# Editing a minibinder against a liverwort protein

The target is the Maintenance of Photosystem II under High light 2 C-terminal domain-containing protein from Marchantia polymorpha.

Target sequence: MPRFCLRLVSAAESIQKAVYELSKAGQALDSSDFSTASAVLGCNAWIVDVKAALSTVSKSAEEQNEADSFGTALASLQTAVSAKDTEGSKSAFVASASTLEKWSSLTGFSEQIKGL

Starting binder sequence: DEDEEEDEELREFLEKFPQIVLRFYIERYRNGKDSKKYKELSGKYAESFSAKMRRFAELMKGLDSKSKEERKAYYAEMRALLEELEEIRRELEQ

Predicted complex (target, then binder):
Amino acid sequence: MPRFCLRLVSAAESIQKAVYELSKAGQALDSSDFSTASAVLGCNAWIVDVKAALSTVSKSAEEQNEADSFGTALASLQTAVSAKDTEGSKSAFVASASTLEKWSSLTGFSEQIKGL
Amino acid sequence: DEDEEEDEELREFLEKFPQIVLRFYIERYRNGKDSKKYKELSGKYAESFSAKMRRFAELMKGLDSKSKEERKAYYAEMRALLEELEEIRRELEQ
Repeated sequence: MPRFCLRLVSAAESIQKAVYELSKAGQALDSSDFSTASAVLGCNAWIVDVKAALSTVSKSAEEQNEADSFGTALASLQTAVSAKDTEGSKSAFVASASTLEKWSSLTGFSEQIKGL
Repeated sequence: DEDEEEDEELREFLEKFPQIVLRFYIERYRNGKDSKKYKELSGKYAESFSAKMRRFAELMKGLDSKSKEERKAYYAEMRALLEELEEIRRELEQ
């Protein structure tokens, strides 16, 4: 079992956790399971941790702009899920996951996430 | 340390499994209007993904309390889940 110590988690672990949590949200949206989606996207440590990780790792303005776009998209996702807006939630999910993916490509973190 | 090899296999699974699932739902939600193939495979495999995610969560809950032999069975199941997901991903990319 992966051990997540929220205070000592590395940036890579925070980003990997975010990918996992978002994958759970994506699955929940496919069956309109807003109970599960809300549990994932509520006030959780993983959201704080991934935002901090993106802020810490981003060096260029382009990388920081993409990290900001992720935060905005994630907030939109949280709002849409809270409203039980299926189509809005799916749209915001794509935006959230795609910005994280693009950020990983810009920073080279997609290579590091794979490289264990 | 003997646990290092177990941790490495678990770490690899944890890295690959969620990435494949995340990419699956990105494409499922992004490409819905143009992809009869995507709708068929996504609808079929989305239920399977849900079952696999629930099974994954069950395995993770019990892992710390399991013996080394019991952990081997868990890793085998996790690997089977990953192999199935990899096959689904290949079909979606073709």

All structures and binding effects described here are computed, not measured.

## Design 1: L22Q

With L22Q in place, the binder is predicted to bind far worse than the starting sequence, which remains the baseline. Binder Leu22, in helix 1, packs against target Val19, Leu22, Ser23, Phe93 and Ala97, whereas the variant cannot be placed reliably on the target. Burying a polar amide in this largely hydrophobic patch is probably costly.

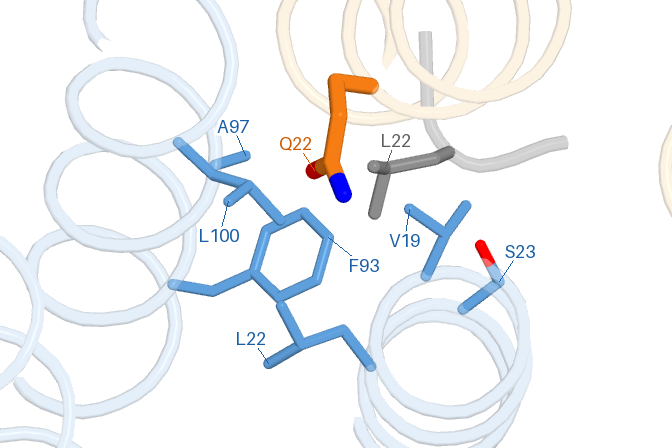
L22Q near target Val19, Leu22, Phe93 and Ala97, with the old side chain gray, the new one orange and target residues blue. Dashes in these pictures mark polar contacts in a single prediction; the text counts only contacts that most of the models share.

## Design 2: V21Y

V21Y is classed as strongly reducing predicted affinity. Binder Val21, in helix 1, rests against target Ser23; with tyrosine, no convincing complex emerges. The ring may be too bulky for the space between the proteins, and valine stays.

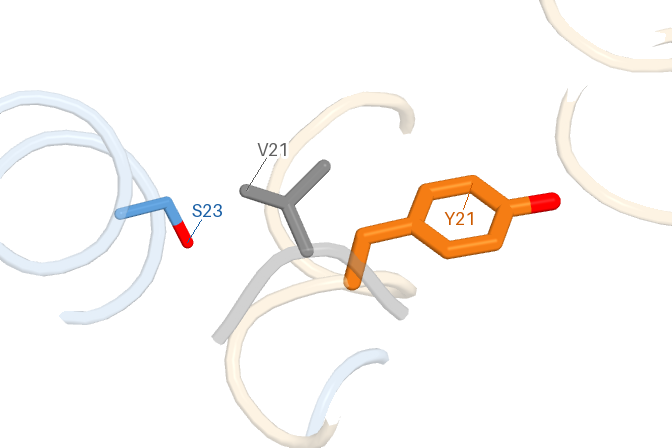
V21Y beside target Ser23.

## Design 3: Y29R

Once Y29R is introduced, the modelled interaction weakens sharply. Binder Tyr29, in helix 1, hydrogen-bonds to the backbone of target Gly26 and Asp30 and packs against both, as well as Leu29, Lys90 and Phe93. The variant has no dependable binding geometry, suggesting that flexible, charged arginine cannot replace the ring and hydroxyl. The edit is dropped.

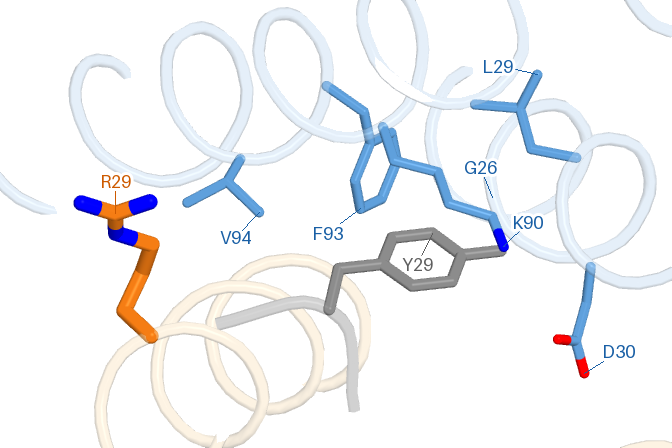
Y29R laid onto the earlier pose, near target Gly26, Asp30, Lys90 and Phe93.

## Design 4: S50A

In the S50A variant, the binder's predicted hold is weaker. Binder Ser50, in helix 2, lies against target Gln27, while alanine only grazes it and the binder shifts. Serine may better suit this polar neighbour, and it is retained.

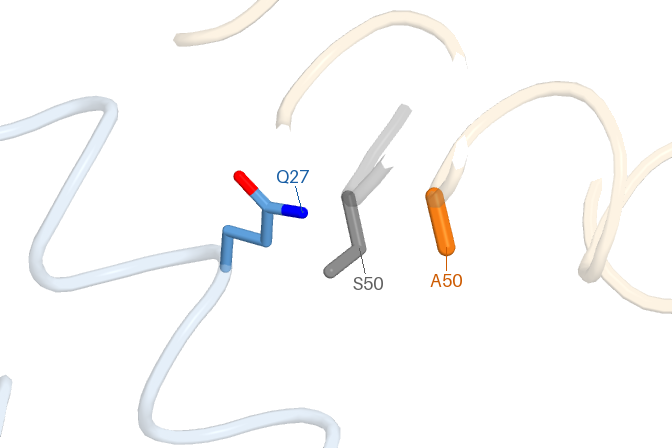
S50A beside target Gln27.

## Design 5: I26F

The I26F variant is expected to bind about as well as the baseline. In binder helix 1, Ile26 contacts target Ala97, and phenylalanine also reaches Val94 and Ser98. Binder Arg30 gains contact with target Val94, but binder Arg28 and Phe56 lose packing against target Asp30 and Tyr20, respectively. Gains and losses may cancel; isoleucine stays.

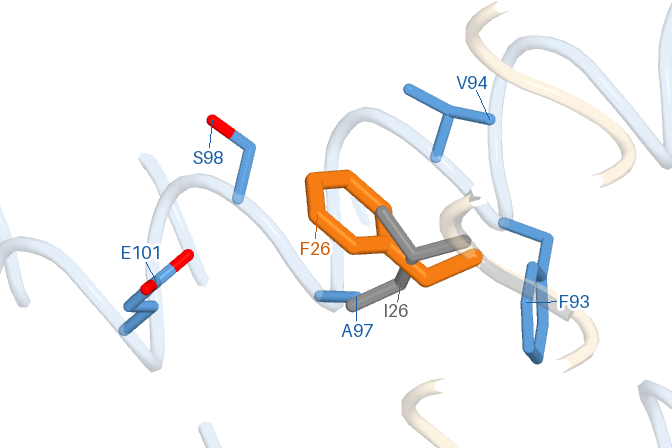
I26F near target Val94, Ala97 and Ser98.

## Design 6: P18N and R28Y

With P18N and R28Y in place, the binder is predicted to bind better, and both helix 1 edits enter the baseline. Binder Pro18 touches target Val19 and Tyr20, while asparagine keeps only Tyr20. Binder Arg28 packs and forms a salt bridge with target Asp30, which tyrosine scarcely reaches.

Elsewhere, binder Glu12 now meets target Lys114, and binder Gln19 meets target Gly115 and Leu116, although binder Phe56 leaves target Tyr20. Removing proline may let the helix settle toward the target's C-terminal tail, but neither edit can be credited separately.

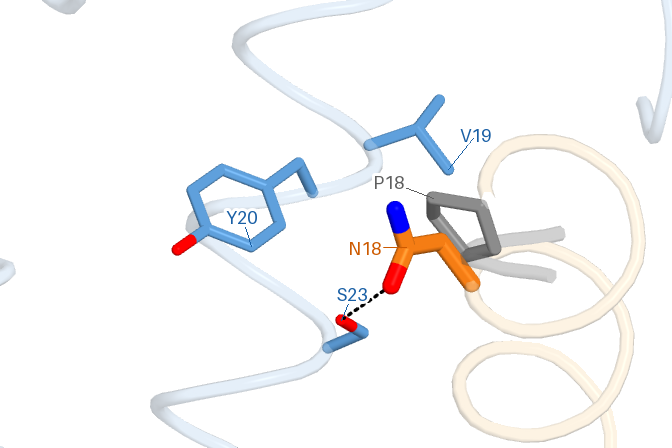
P18N near target Val19, Tyr20 and Ser23.

## Design 7: Y25M and M53Q

Together, Y25M and M53Q rate as greatly lowering computed affinity. Binder Tyr25, in helix 1, lies against target Gly26, Gln27, Asp30 and Phe93 and hydrogen-bonds to Asp30. The variant docks differently, with methionine against target Leu22, Ser23 and Phe93. In binder helix 2, position 53 trades target Gln27 for packing against Tyr20 and a hydrogen bond to Ser23. Either edit could cause the rearrangement, and neither is kept.

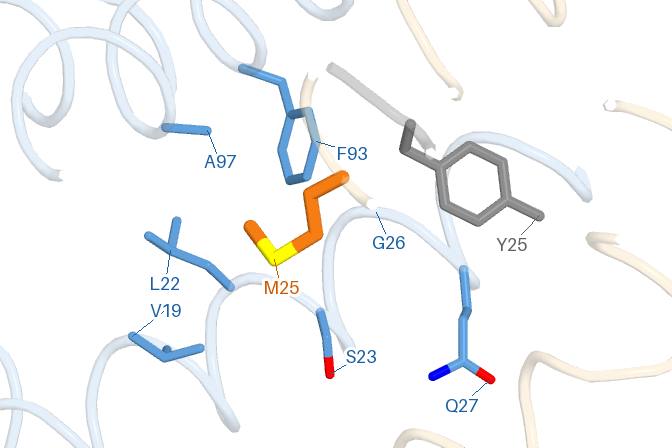
Y25M near target Leu22, Ser23, Gly26, Gln27 and Phe93.

## Design 8: E15L and N18A

Once E15L and N18A are introduced into helix 1, the predicted interaction weakens greatly. Binder Glu15 and Asn18 contact target Gln16 and Tyr20, respectively. The variant sits differently: leucine meets target Trp103, Ser104, Thr107 and Phe109, and alanine has no lasting partner. The leucine may favor a competing hydrophobic site, though the edits' effects cannot be separated. Both are discarded.

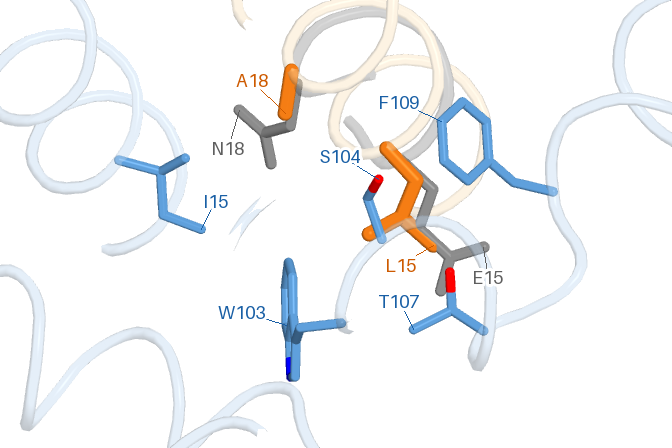
E15L and N18A, with the old binder laid onto the new pose and target Trp103, Ser104, Thr107 and Phe109 shown.

## Design 9: Q19L

In the Q19L variant, the modelled hold is stronger, making this the new baseline. Binder Gln19, in helix 1, touches target Gly115 and Leu116, while leucine here touches only Gly115. Target Ser98 gains packing from binder Ile26 but loses its hydrogen bond with binder Arg30. These contacts do not clearly explain the gain; leucine's hydrophobicity and preference for helices may contribute.

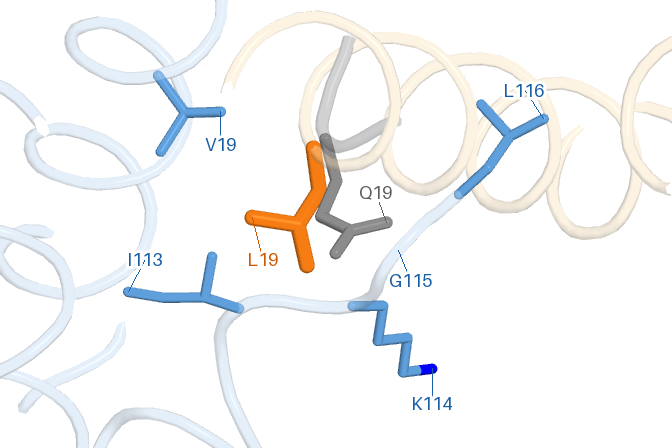
Q19L near target Val19, Gly115 and Leu116.

## Design 10: L14I

The L14I variant is predicted to bind about as well as the baseline. Neither side chain at this helix 1 position engages the target consistently, which probably explains the tolerance, even though binder Ile26 loses contact with target Ser98. Leucine stays.

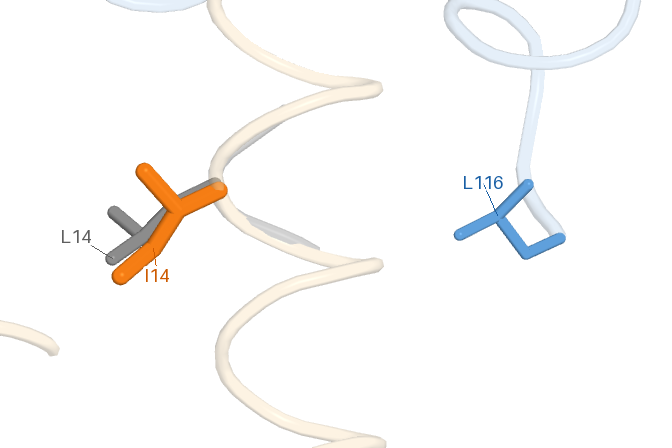
L14I with target Leu116.

## Design 11: K33E

With K33E in place, expected binding is much the same. Lys33, in a binder loop, only brushes target Glu87 and Ser91, and glutamate makes no persistent contact. The position seems too peripheral for charge reversal to matter, and the baseline stands.

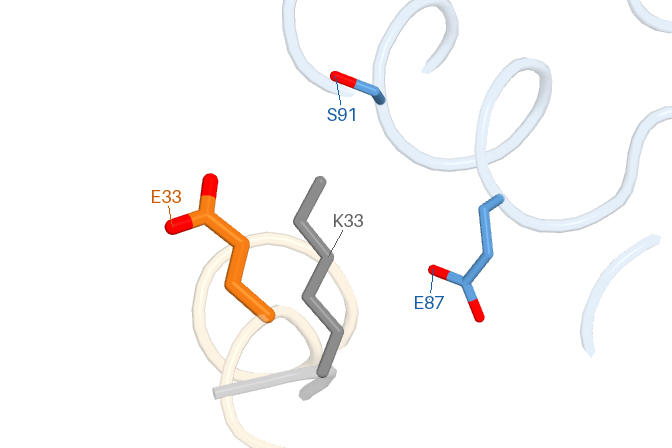
K33E near target Glu87 and Ser91.

## Design 12: R30Q

R30Q is classed as enhancing predicted affinity and joins the baseline. Both side chains pack from helix 1 against target Val94, so the differences lie elsewhere. Binder Tyr28 now packs and hydrogen-bonds with target Asp30, and binder Leu22 regains target Ser23, while binder Ile26 loses target Ser98. The shorter, neutral glutamine may let its neighbours seat better.

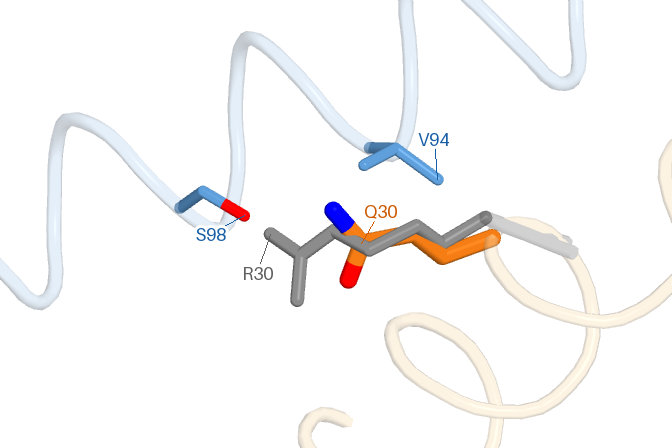
R30Q near target Val94 and Ser98.

## Design 13: E15N and A46L

Once E15N and A46L are introduced, the computed interaction weakens sharply. Binder position 15 still contacts target Gln16, and binder position 46, in helix 2, still only skims target Asp30. Binder Arg23 gains packing against target Glu101, while binder Tyr38 loses target Lys90. These modest changes leave so large a loss unexplained. Neither edit is carried forward.

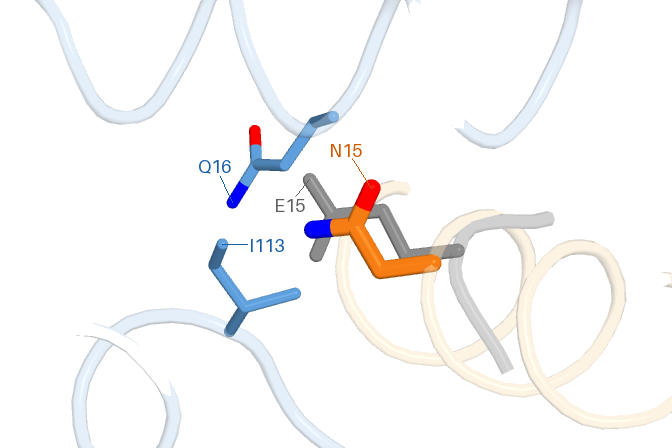
E15N near target Gln16 and Ile113.

## Design 14: V21I

In the V21I variant, the predicted hold is much weaker. Binder Val21 contacts target Ser23 and Gln27 in this baseline, but isoleucine keeps only Ser23. Target Asp30 loses packing from binder Tyr28 and a hydrogen bond from binder Tyr38, which also leaves target Lys90. As with V21Y, extra bulk may disturb a close fit, so valine stays.

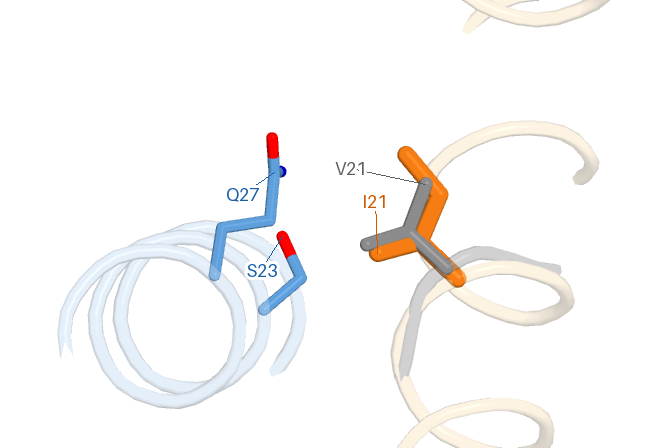
V21I near target Ser23 and Gln27.

## Design 15: R23L

The R23L variant is expected to bind worse. Binder Arg23, in helix 1, forms a salt bridge with target Glu101, which leucine can merely lean against. Binder Tyr25 and Lys33 gain hydrogen bonds to target Asp30 and Ser91, respectively, but binder Tyr38 loses target Asp30 and Lys90. The missing charge pair probably contributes, and arginine is retained.

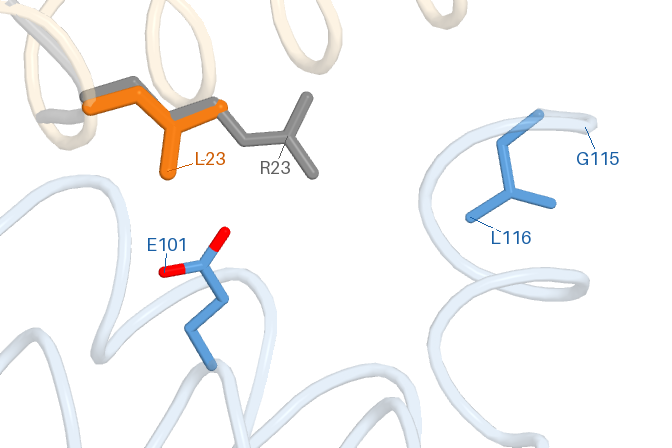
R23L near target Glu101, Gly115 and Leu116.

## Design 16: K16R and Y25M

With K16R and Y25M in place, predicted binding is far worse, and both are rejected. Binder Lys16, in helix 1, has no regular target partner, whereas binder Tyr25 covers target Gly26, Gln27, Asp30 and Phe93. The variant yields no trustworthy complex. Losing the ring is the likelier cause, though this pair alone cannot establish that.

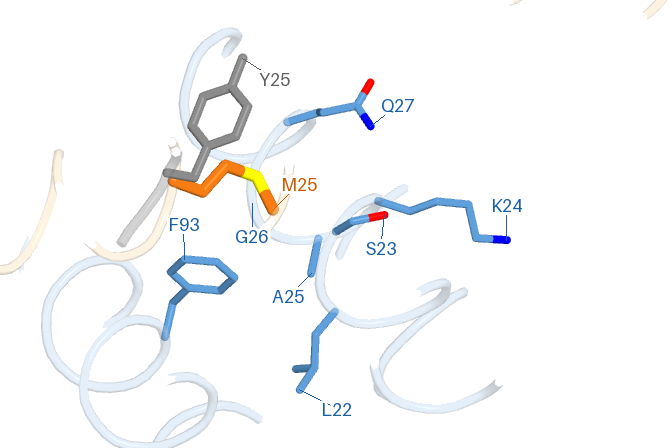
Y25M in the double variant, laid onto the earlier pose near target Gly26, Gln27 and Phe93.

## Design 17: Y25M

Y25M alone rates as strongly reducing predicted affinity and is dropped. Again the binder cannot be positioned reliably, so this edit suffices without K16R. Flexible methionine probably cannot reproduce the flat surface that tyrosine lays over target Gly26 and its neighbours.

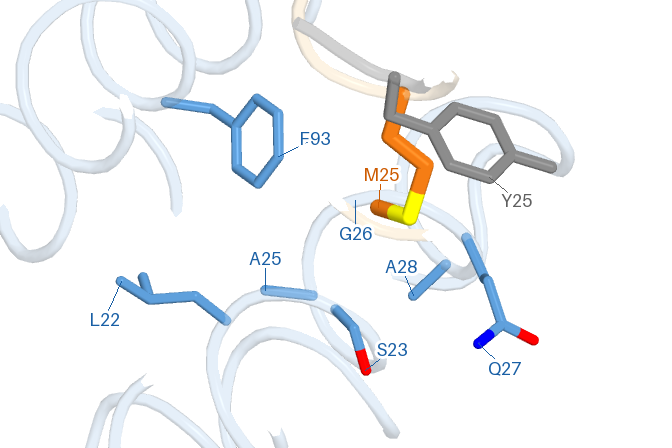
Y25M laid onto the earlier pose, near target Gly26, Gln27 and Phe93.

## The design with P18N, Q19L, R28Y and R30Q

Design 12 is the best overall. It is predicted to bind far better than the starting sequence, with a confidently modelled interface.

Final binder sequence: DEDEEEDEELREFLEKFNLIVLRFYIEYYQNGKDSKKYKELSGKYAESFSAKMRRFAELMKGLDSKSKEERKAYYAEMRALLEELEEIRRELEQ

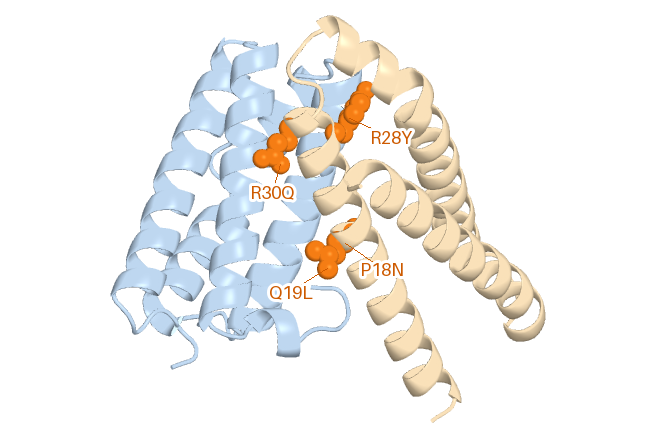
The final complex, with the target pale blue, the binder pale orange and the side chains changed by P18N, Q19L, R28Y and R30Q as orange spheres.

## What this target wants from a binder

The predictions favor an interface carried mainly by binder helix 1. At its center, hydrophobic Leu22 fills the patch around target Val19, Phe93 and Ala97, while binder Tyr25 and Tyr29 lay aromatic rings around target Gly26, Asp30 and Phe93. Binder position 21 favors compact valine, and position 23 a positive charge facing target Glu101.

Around this core, the models favor binder Leu19 against target Val19, Gly115 and Leu116, and neutral binder Gln30 beside target Val94. Binder Asn18 and Tyr28 are supported only as a pair. In binder helix 2, serine is preferred to alanine at position 50, and Tyr38 reaches target Asp30 and Lys90, losing one or both in several poorer variants.

The predictions argue against putting a polar group at binder position 22, enlarging Val21, or removing the central rings or the salt bridge. New contacts alone are a poor guide to predicted affinity, especially when they come with a changed binding position.